Target, 2-hydroxychromene-2-carboxylate isomerase from Alphaproteobacteria: MRKQVDLWLDLRSPFSYLAKDPAYDLERDFEVELRLRPFALNIAGAVNLSDPEAIARGMRKIKYFYVDARRFANQRGITLLGPKKIFDQTLVHLAWLYADKSGHGRALIDLAYPRFFKREIDYEDRAAVMGLLTDAGVDTAGFDAFAATEGPAELKRHQQEAEEQGVFAVPTFVVDGELFWGQDRIDFVRAKLAA

Starting binder, a nanobody: QVQLVESGGGLVQAGGSLRLSCAASGFTSNGLAMYWYRQAPGKEREWVAAIDLIRGSTRYADSVKGRFTISRDNAKNTVYLQMNSLKPEDTAVYYCNVIVFLADFNTKDYWGQGTQVTVSA

Backbone model:
Amino acid sequence: MRKQVDLWLDLRSPFSYLAKDPAYDLERDFEVELRLRPFALNIAGAVNLSDPEAIARGMRKIKYFYVDARRFANQRGITLLGPKKIFDQTLVHLAWLYADKSGHGRALIDLAYPRFFKREIDYEDRAAVMGLLTDAGVDTAGFDAFAATEGPAELKRHQQEAEEQGVFAVPTFVVDGELFWGQDRIDFVRAKLAA
Amino acid sequence: QVQLVESGGGLVQAGGSLRLSCAASGFTSNGLAMYWYRQAPGKEREWVAAIDLIRGSTRYADSVKGRFTISRDNAKNTVYLQMNSLKPEDTAVYYCNVIVFLADFNTKDYWGQGTQVTVSA
């Protein structure tokens, strides 16, 4: 039986984007099943927007994360433009789950990340997210019903499972209950899988 | 251009109530948080209340907790401060402040001109 590797991602995270393609290589190089799973970062809470003294510190930290992510992105020719606002991820993560039901989850993710980091998609705009589903090859007829009924509960279950595993940020690999947080930790993941 | 206009100040007896309004313009979806501050004569400006414009969570200074409530009307782009059980110590000029998101996680803040609240003994 193939070993499972969970990779927790947020479609708004530049480091999640950087981890995605190298993570696909794990399935080519090892006897593993890679599961890409949604985790929602609490960006507004992490910055602590209700505390005016904390905002400047939080923004300096996130600006540094973009500087650092661009060091990796530039080596690979990947564009990482910062967002013009803090986007809510709920709708596009529901679209991800819906696409995954028909085997198009990776196709959706592979379209979403480059569009978001080129500022070509508004994750909060329903028409844009529906277009993302269509471009990924998804039959969208059932999406609104899914998003209104079962989808939110499924997102909540993913989030609860991540937190029970000890996940606090993204990207996080989980292999045999061991967490590896960061796109630059994949060599440790490889070493564990090779053992 | 971001503009903030406070209103609703005035003279009130101790134990009374006032509702302050802060009408905001010049930003839409890039607002991060709005705050109320106050400054009594001869004192430094102090924070009073906050509302997170993304999540809607609120926070209050200990001196006003339980008496003041901050709220938002998104349709009017207006933030309110409901002030109940007013005390003479609440006498101050009340200022509205907004922090907006600029690209690449830069921010900028803007201030209103203030509205006077006077609480008589």
């Amino acid at each position: 039986m193939r070993k499972q590797v969970d990779l927790w991602l947020d479609l708004r995270s530049p480091f999640s984007y950087l981890a995605k393609d190298p993570a696909y290589d794990l399935e080519r190089d090892f006897e593993v099943e890679l599961r890409l799973r949604p985790f929602a970062l609490n960006i507004a809470g992490a910055v602590n927007l209700s505390d005016p003294e904390a905002i400047a510190r939080g923004m300096r930290k996130i600006k540094y994360f973009y500087v650092d992510a661009r060091r990796f992105a530039n080596q690979r020719g990947i564009t990482l433009l910062g967002p013009k606002k803090i986007f809510d991820q709920t709708l596009v993560h529901l679209a991800w789950l819906y696409a995954d039901k028909s085997g198009h989850g990776r196709a959706l993710i592979d379209l979403a990340y480059p569009r978001f980091f080129k500022r070509e998609i508004d994750y909060e705009d329903r028409a844009a997210v529906m277009g993302l589903l269509t471009d990924a090859g998804v039959d969208t007829a059932g999406f609104d019903a899914f998003a209104a009924t079962e989808g939110p509960a499924e997102l909540k279950r993913h989030q609860q499972e991540a937190e029970e595993q000890g996940v606090f940020a993204v990207p996080t690999f989980v292999v045999d209950g061991e967490l590896f947080w960061g796109q630059d930790r994949i060599d440790f993941v490889r070493a564990k899988l090779a053992a | 251009q971001v503009q903030l206009v406070e209103s609703g100040g005035g003279l009130v007896q101790a134990g009374g109530s006032l509702r302050l309004s802060c009408a905001a313009s010049g930003f839409t979806s890039n607002g991060l948080a709005m705050y109320w501050y106050r400054q009594a004569p001869g004192k430094e400006r102090e924070w009073v209340a906050a509302i997170d414009l993304i999540r809607g969570s609120t926070r209050y200074a200990d001196s006003v907790k339980g008496r003041f409530t901050i709220s938002r009307d998104n349709a009017k782009n207006t933030v309110y401060l409901q002030m109940n059980s007013l005390k003479p110590e609440d006498t101050a000029v009340y200022y509205c402040n907004v922090i907006v998101f600029l690209a690449d996680f830069n921010t900028k803040d803007y201030w209103g001109q203030g509205t006077q609240v006077t609480v008589s003994a």

The target site comprises a stretch from Asn42 to Pro52, a helical face from Ile55 to Tyr66, and a loop from Pro83 to Ile86. Numbering is sequential along each chain, with no antibody scheme. All structures and effects on binding come from computation, not experiment. Each variant is built on, and compared with, the incumbent, the best design so far.

## Variant 1

With S29T, D52F and F101W, affinity for the target will probably fall sharply. Binder Thr29 and Phe52 keep their predecessors' contacts. Trp101 hydrogen-bonds to the backbone of target Lys84 but loses Pro83, while binder Ala33 and Ile54 leave target Leu49. The added bulk may unseat the binder.

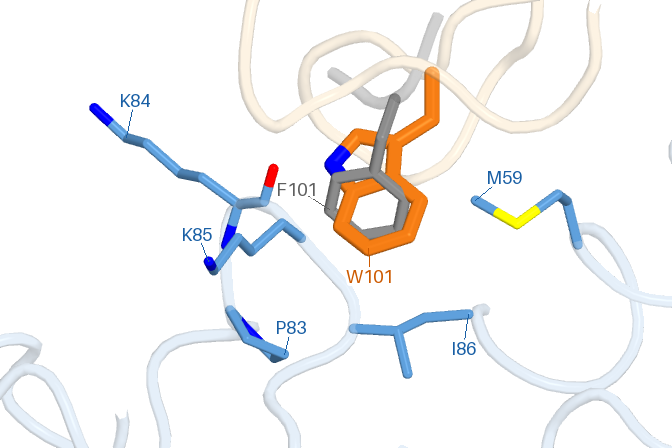
F101W beside target Met59 and Pro83 to Ile86, with the old side chain gray, the new one orange and target residues blue. The close-ups each come from a single predicted structure, whose polar contacts are dashed; the text follows the consensus of the predictions, so the two can differ.

## Variant 2

The Y35F, I54L, T107Y variant shows improved predicted binding and becomes the incumbent. Binder Tyr107 covers target Ile55, Ala56 and Met59, where threonine reached only Met59. Phe35 gives up a hydrogen bond to the backbone of target Leu49 but reaches Ile55, and Leu54 preserves isoleucine's contacts. Broader hydrophobic coverage of the helix is a plausible cause, though no mutation is isolated.

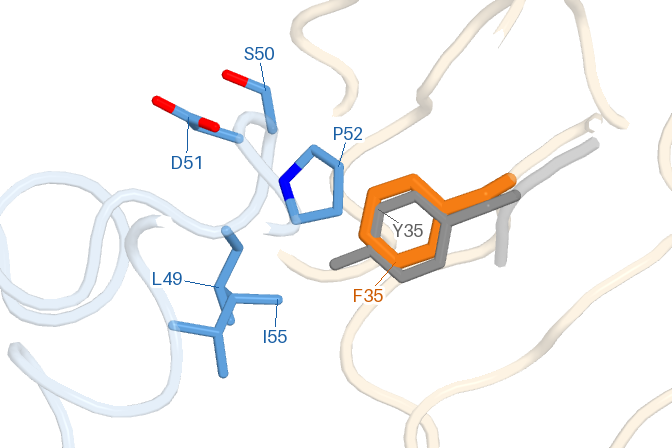
Y35F beside target Leu49, Pro52 and Ile55.

## Variant 3

Against the target, the F35Y, S57N, N106K variant is predicted to perform on par with the incumbent, which stays. Binder Tyr35 regains the bond to target Leu49, while Lys106 loses asparagine's hydrogen bond to target Lys63. These changes may cancel. Binder position 57 remains peripheral.

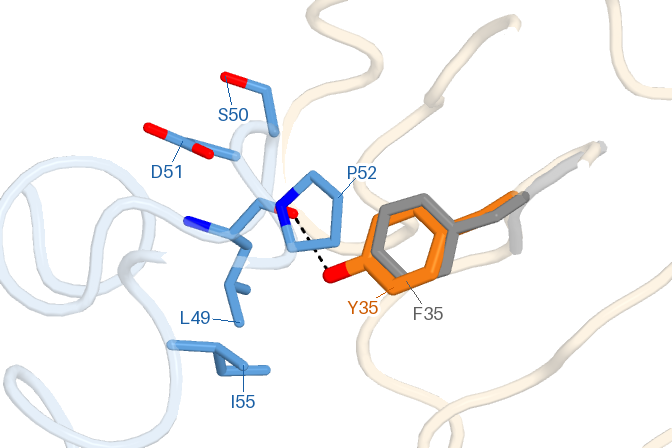
F35Y beside target Leu49, Pro52 and Ile55.

## Variant 4

In this model, F35L, R59Q and D104T appear to leave the binder much worse at binding. Leu35 loses target Pro52 and Ile55. Gln59 trades a salt bridge with target Asp51 for backbone hydrogen bonds at Val47 and Leu49. Thr104 forfeits salt bridges to target Arg70 and Arg119. Any of these losses could contribute.

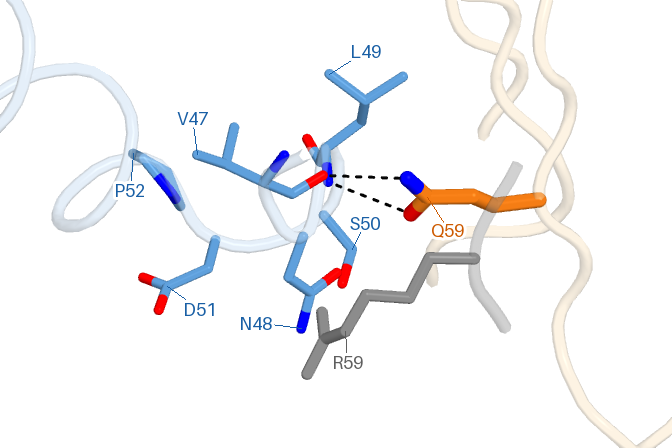
R59Q beside target Val47, Leu49 and Asp51.

## Variant 5

The F35L, R59K, F101L variant is expected to engage the target about as strongly as the incumbent, and is set aside. Binder Leu35 this time holds target Pro52, and Lys59 preserves the salt bridge to Asp51. Leu101 retains only target Lys84 and Lys85, but binder Leu32 picks up target Met59, perhaps compensating.

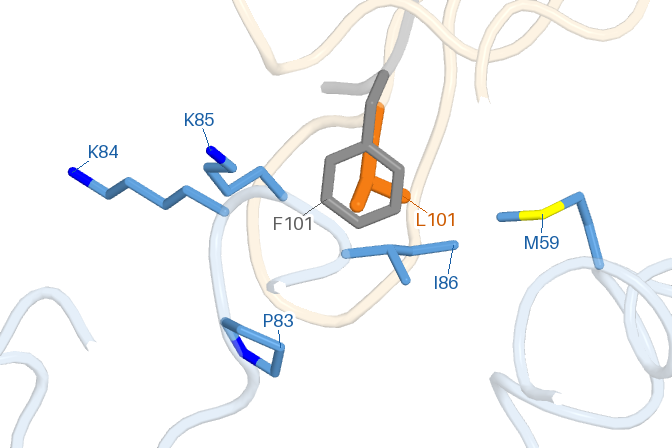
F101L beside target Met59 and Pro83 to Ile86.

## Variant 6

S29F brings no predicted gain or loss, and the incumbent stands. Binder Ser29, in CDR1, rests against target Lys85, whereas phenylalanine finds no lasting partner. The serine contact therefore seems dispensable.

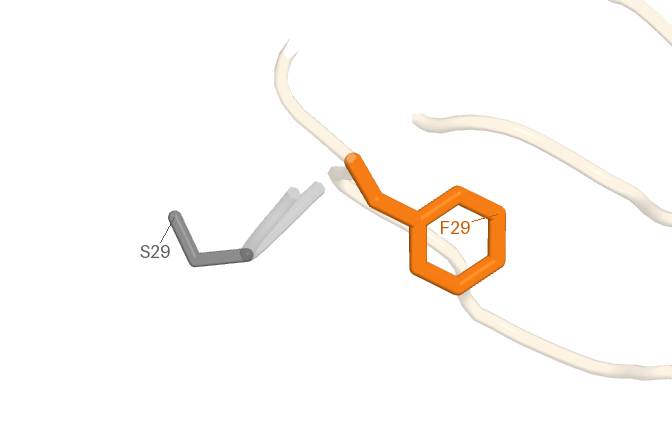
S29F, with the old binder overlaid on the new pose and no target residue near enough to draw.

## Variant 7

With F35D, D52S and F101Y, affinity will probably drop steeply. Binder Asp35 abandons target Pro52 and Ile55, Ser52 only grazes Leu49, and binder Arg59 loses its salt bridge. Tyr101 keeps phenylalanine's contacts and adds a hydrogen bond to the backbone of target Pro83. The damage thus more likely comes from the other mutations, particularly a charge replacing a hydrophobic ring.

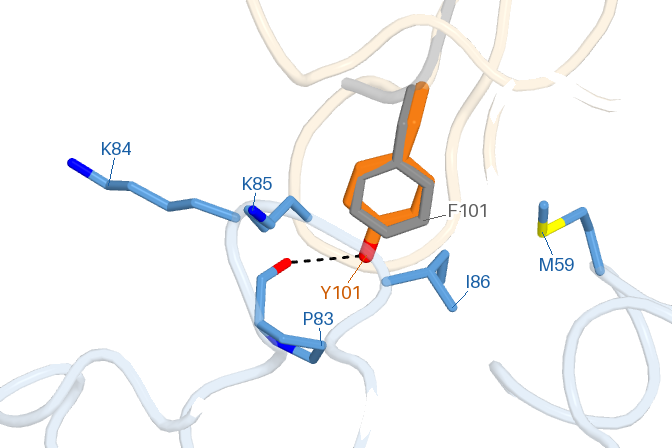
F101Y beside target Met59 and Pro83 to Ile86.

## Variant 8

The F105L variant shows reduced predicted binding. Binder Phe105, in CDR3, bridges the target's helix and its Pro83 loop. Leucine still meets target Ile62, Lys63, Tyr66 and Pro83, but loses Met59 and Ile86, and neighboring binder Asp104 loses its salt bridge to target Arg70. Leucine seems too small for this space.

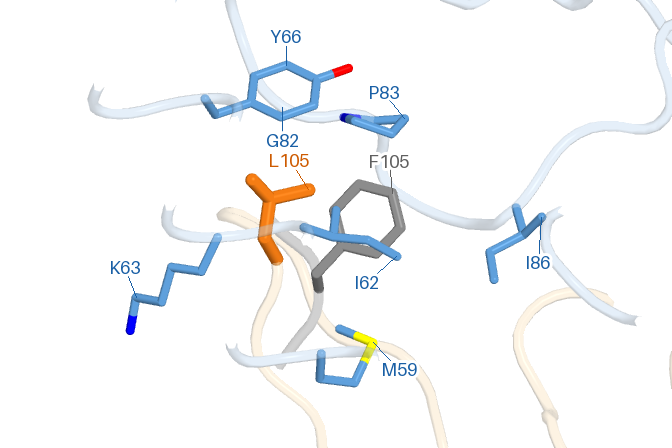
F105L among target Met59, Ile62, Tyr66, Pro83 and Ile86.

## Variant 9

The S29W, L54E, Y107S variant is predicted to perform far worse than the incumbent. Binder Trp29 makes no stable contact. Glu54 largely withdraws from target Ala44, Leu49 and Ile86, a nonpolar patch ill suited to a carboxylate, and Ser107 is too short to cover target Ile55, Ala56 and Met59. Lost hydrophobic packing is the likely explanation.

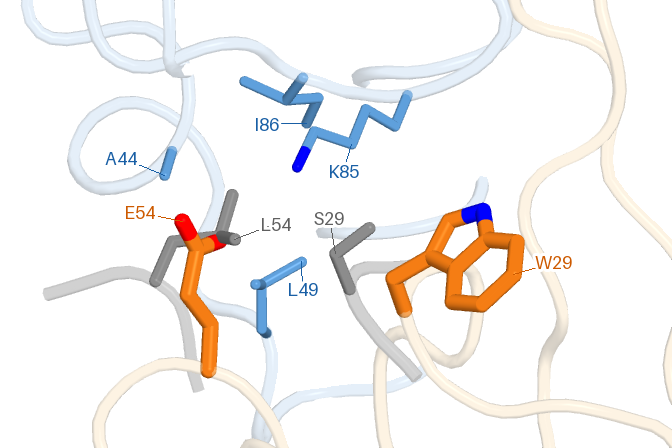
L54E and S29W, with target Ala44, Leu49, Lys85 and Ile86.

## Variant 10

In this model, F105W appears to leave the binder better at binding, and it is carried forward. Tryptophan keeps all of phenylalanine's partners and also reaches target Ile43. The gain belongs to this mutation alone, probably because the larger ring fills the space between helix and loop more completely.

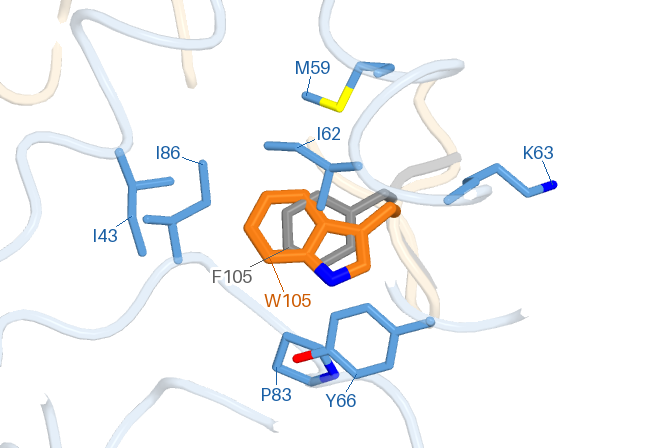
F105W among target Ile43, Met59, Ile62, Tyr66 and Ile86.

## Variant 11

The S29Y, R55L, W105I variant is expected to engage the target less strongly than the incumbent. Binder Tyr29 still touches target Lys85, without the hydrogen bond serine makes in the incumbent, and Leu55 keeps target Ala44. Ile105 loses target Ile43, Met59 and Ile86. The resemblance to F105L makes it the leading suspect.

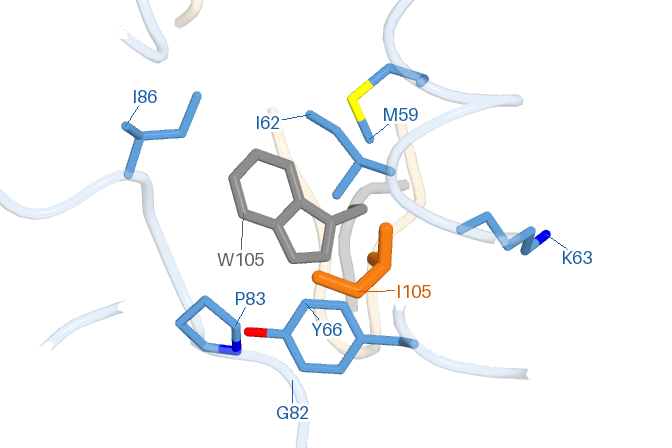
W105I among target Met59, Ile62, Tyr66 and Ile86.

## Variant 12

The N30Q, F35Y, D104G variant is predicted to bind better, so it becomes the incumbent. Binder Asn30 had no stable partner, but the longer Gln30 lies against target Lys85 and Ile86 and hydrogen-bonds to the latter's backbone. Tyr35 restores the bond to target Leu49. Gly104 surrenders aspartate's salt bridges and backbone bonds, so these are not essential here. Credit cannot be divided among the mutations.

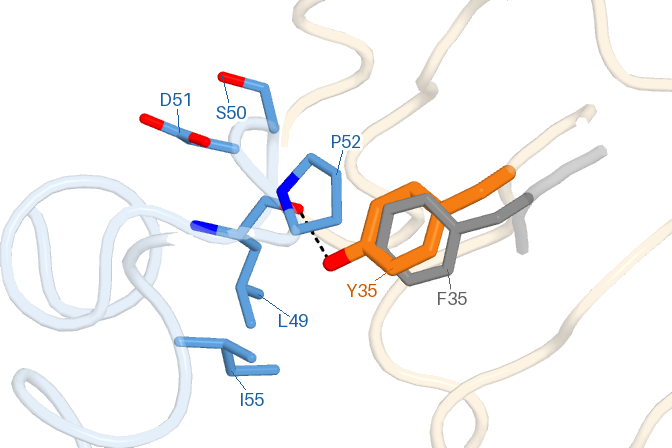
F35Y beside target Leu49, Pro52 and Ile55.

## Variant 13

With L32F, affinity will probably decrease greatly. Binder Leu32 sits against target Leu49 and Ile86. Phenylalanine keeps Leu49 but exchanges Ile86 for Met59, and binder Gln30 loses its whole hold on the target loop. The ring appears too bulky, disturbing its CDR1 neighbor.

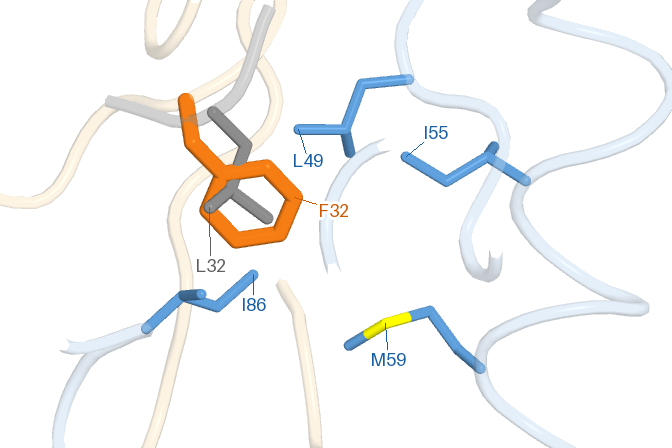
L32F among target Leu49, Met59 and Ile86.

## Variant 14

The L54F, R55L, G104L variant shows greatly reduced predicted binding. In the incumbent, binder Leu54 fills the patch at target Ala44, Leu49 and Ile86, Arg55 hydrogen-bonds to target Asn42, and Gly104 grazes target Lys63. The variant cannot be placed reliably on the target, so its contacts offer no explanation.

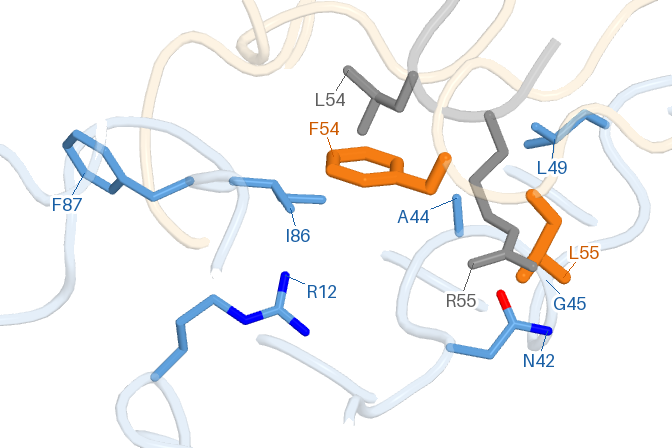
L54F and R55L, with target Asn42, Ala44, Leu49 and Ile86.

## Variant 15

The G104D, W105F, Y107I variant is predicted to perform worse than the incumbent. Binder Asp104 recovers its salt bridge to target Arg119, and Ile107 keeps tyrosine's partners. However, Phe105 regains target Met59 at the expense of Ile43 and Ile86, and binder Leu32 slips off target Leu49 and Ile86. Poorer packing may outweigh the restored charge pair.

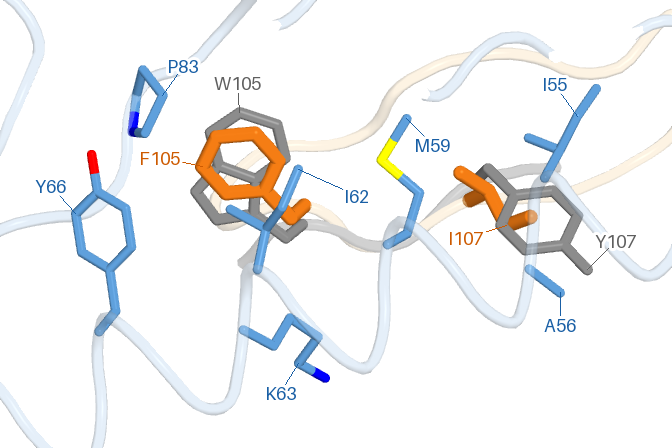
W105F and Y107I along target Ile55 to Tyr66 and Pro83.

## Variant 16

In this model, Y35L appears to leave the binder worse at binding. Leucine keeps target Pro52 but has no hydroxyl for the backbone of Leu49. Binder Ala33 and Ile99 also lose target Leu49 and Ile55, respectively. Since Phe35 served in earlier incumbents, the ring may matter as well as the hydrogen bond.

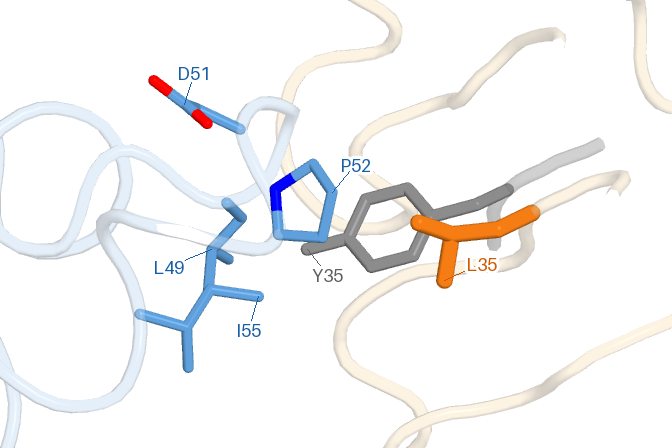
Y35L beside target Leu49, Pro52 and Ile55.

## Variant 17

The R59T, F101H, G104A variant is expected to engage the target far less strongly than the incumbent. Binder Thr59 loses the salt bridge to target Asp51 and the hydrogen bond to Ser50. His101 bonds to the backbone of target Lys84 and Lys85 but leaves Ile86, while Ala104 makes only glancing contacts. As in variants 4 and 7, a large decline accompanies loss of the Asp51 salt bridge, though never in isolation.

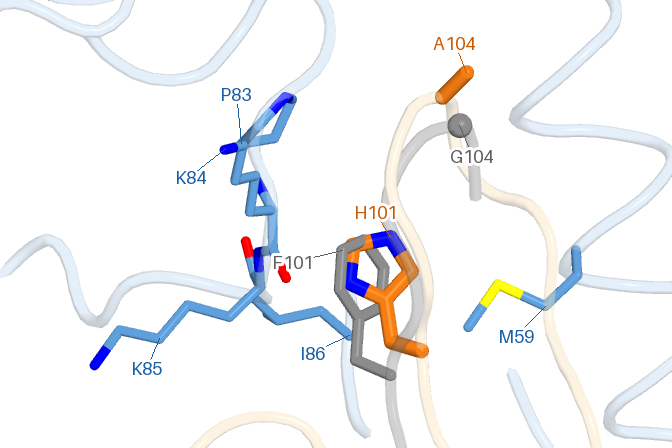
F101H and G104A, with target Met59 and Pro83 to Ile86.

## What the target favors

The best design is variant 12, which carries N30Q, I54L, D104G, F105W and T107Y, with binder position 35 back at tyrosine. Its modelled interface is confident, and it is predicted to bind far better than the starting nanobody.

Its sequence: QVQLVESGGGLVQAGGSLRLSCAASGFTSQGLAMYWYRQAPGKEREWVAAIDLLRGSTRYADSVKGRFTISRDNAKNTVYLQMNSLKPEDTAVYYCNVIVFLAGWNYKDYWGQGTQVTVSA

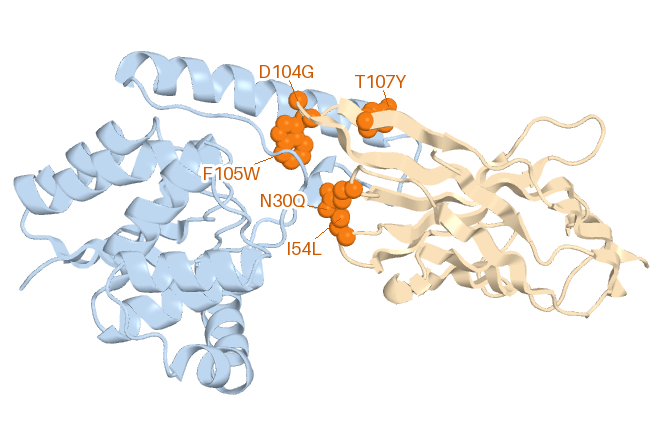
The final complex, with the target pale blue, the binder pale orange and side chains that differ from the start as orange spheres.

The predictions favor hydrophobic side chains sized to their sites. Single mutations give the clearest evidence: binder position 105 prefers tryptophan between the target's helix and loop, position 32 prefers leucine to phenylalanine beside target Leu49 and Ile86, and position 35 prefers tyrosine to leucine beside target Leu49 and Pro52.

Combined mutations suggest, less firmly, an aliphatic residue at binder position 54 and tyrosine at 107 over target Ile55, Ala56 and Met59. They also support glutamine at binder position 30, reaching the backbone of target Ile86, and a positive charge at 59, facing target Asp51. Binder position 101 tolerates phenylalanine or leucine, and 104 can be glycine.

The changes to avoid are acidic residues at binder positions 35 and 54, smaller side chains at 105, a small polar one at 107, and extra bulk at 32. Large aromatics at binder position 29 bring no evident benefit, and new backbone hydrogen bonds from 101 do not rescue variants that lose contacts elsewhere.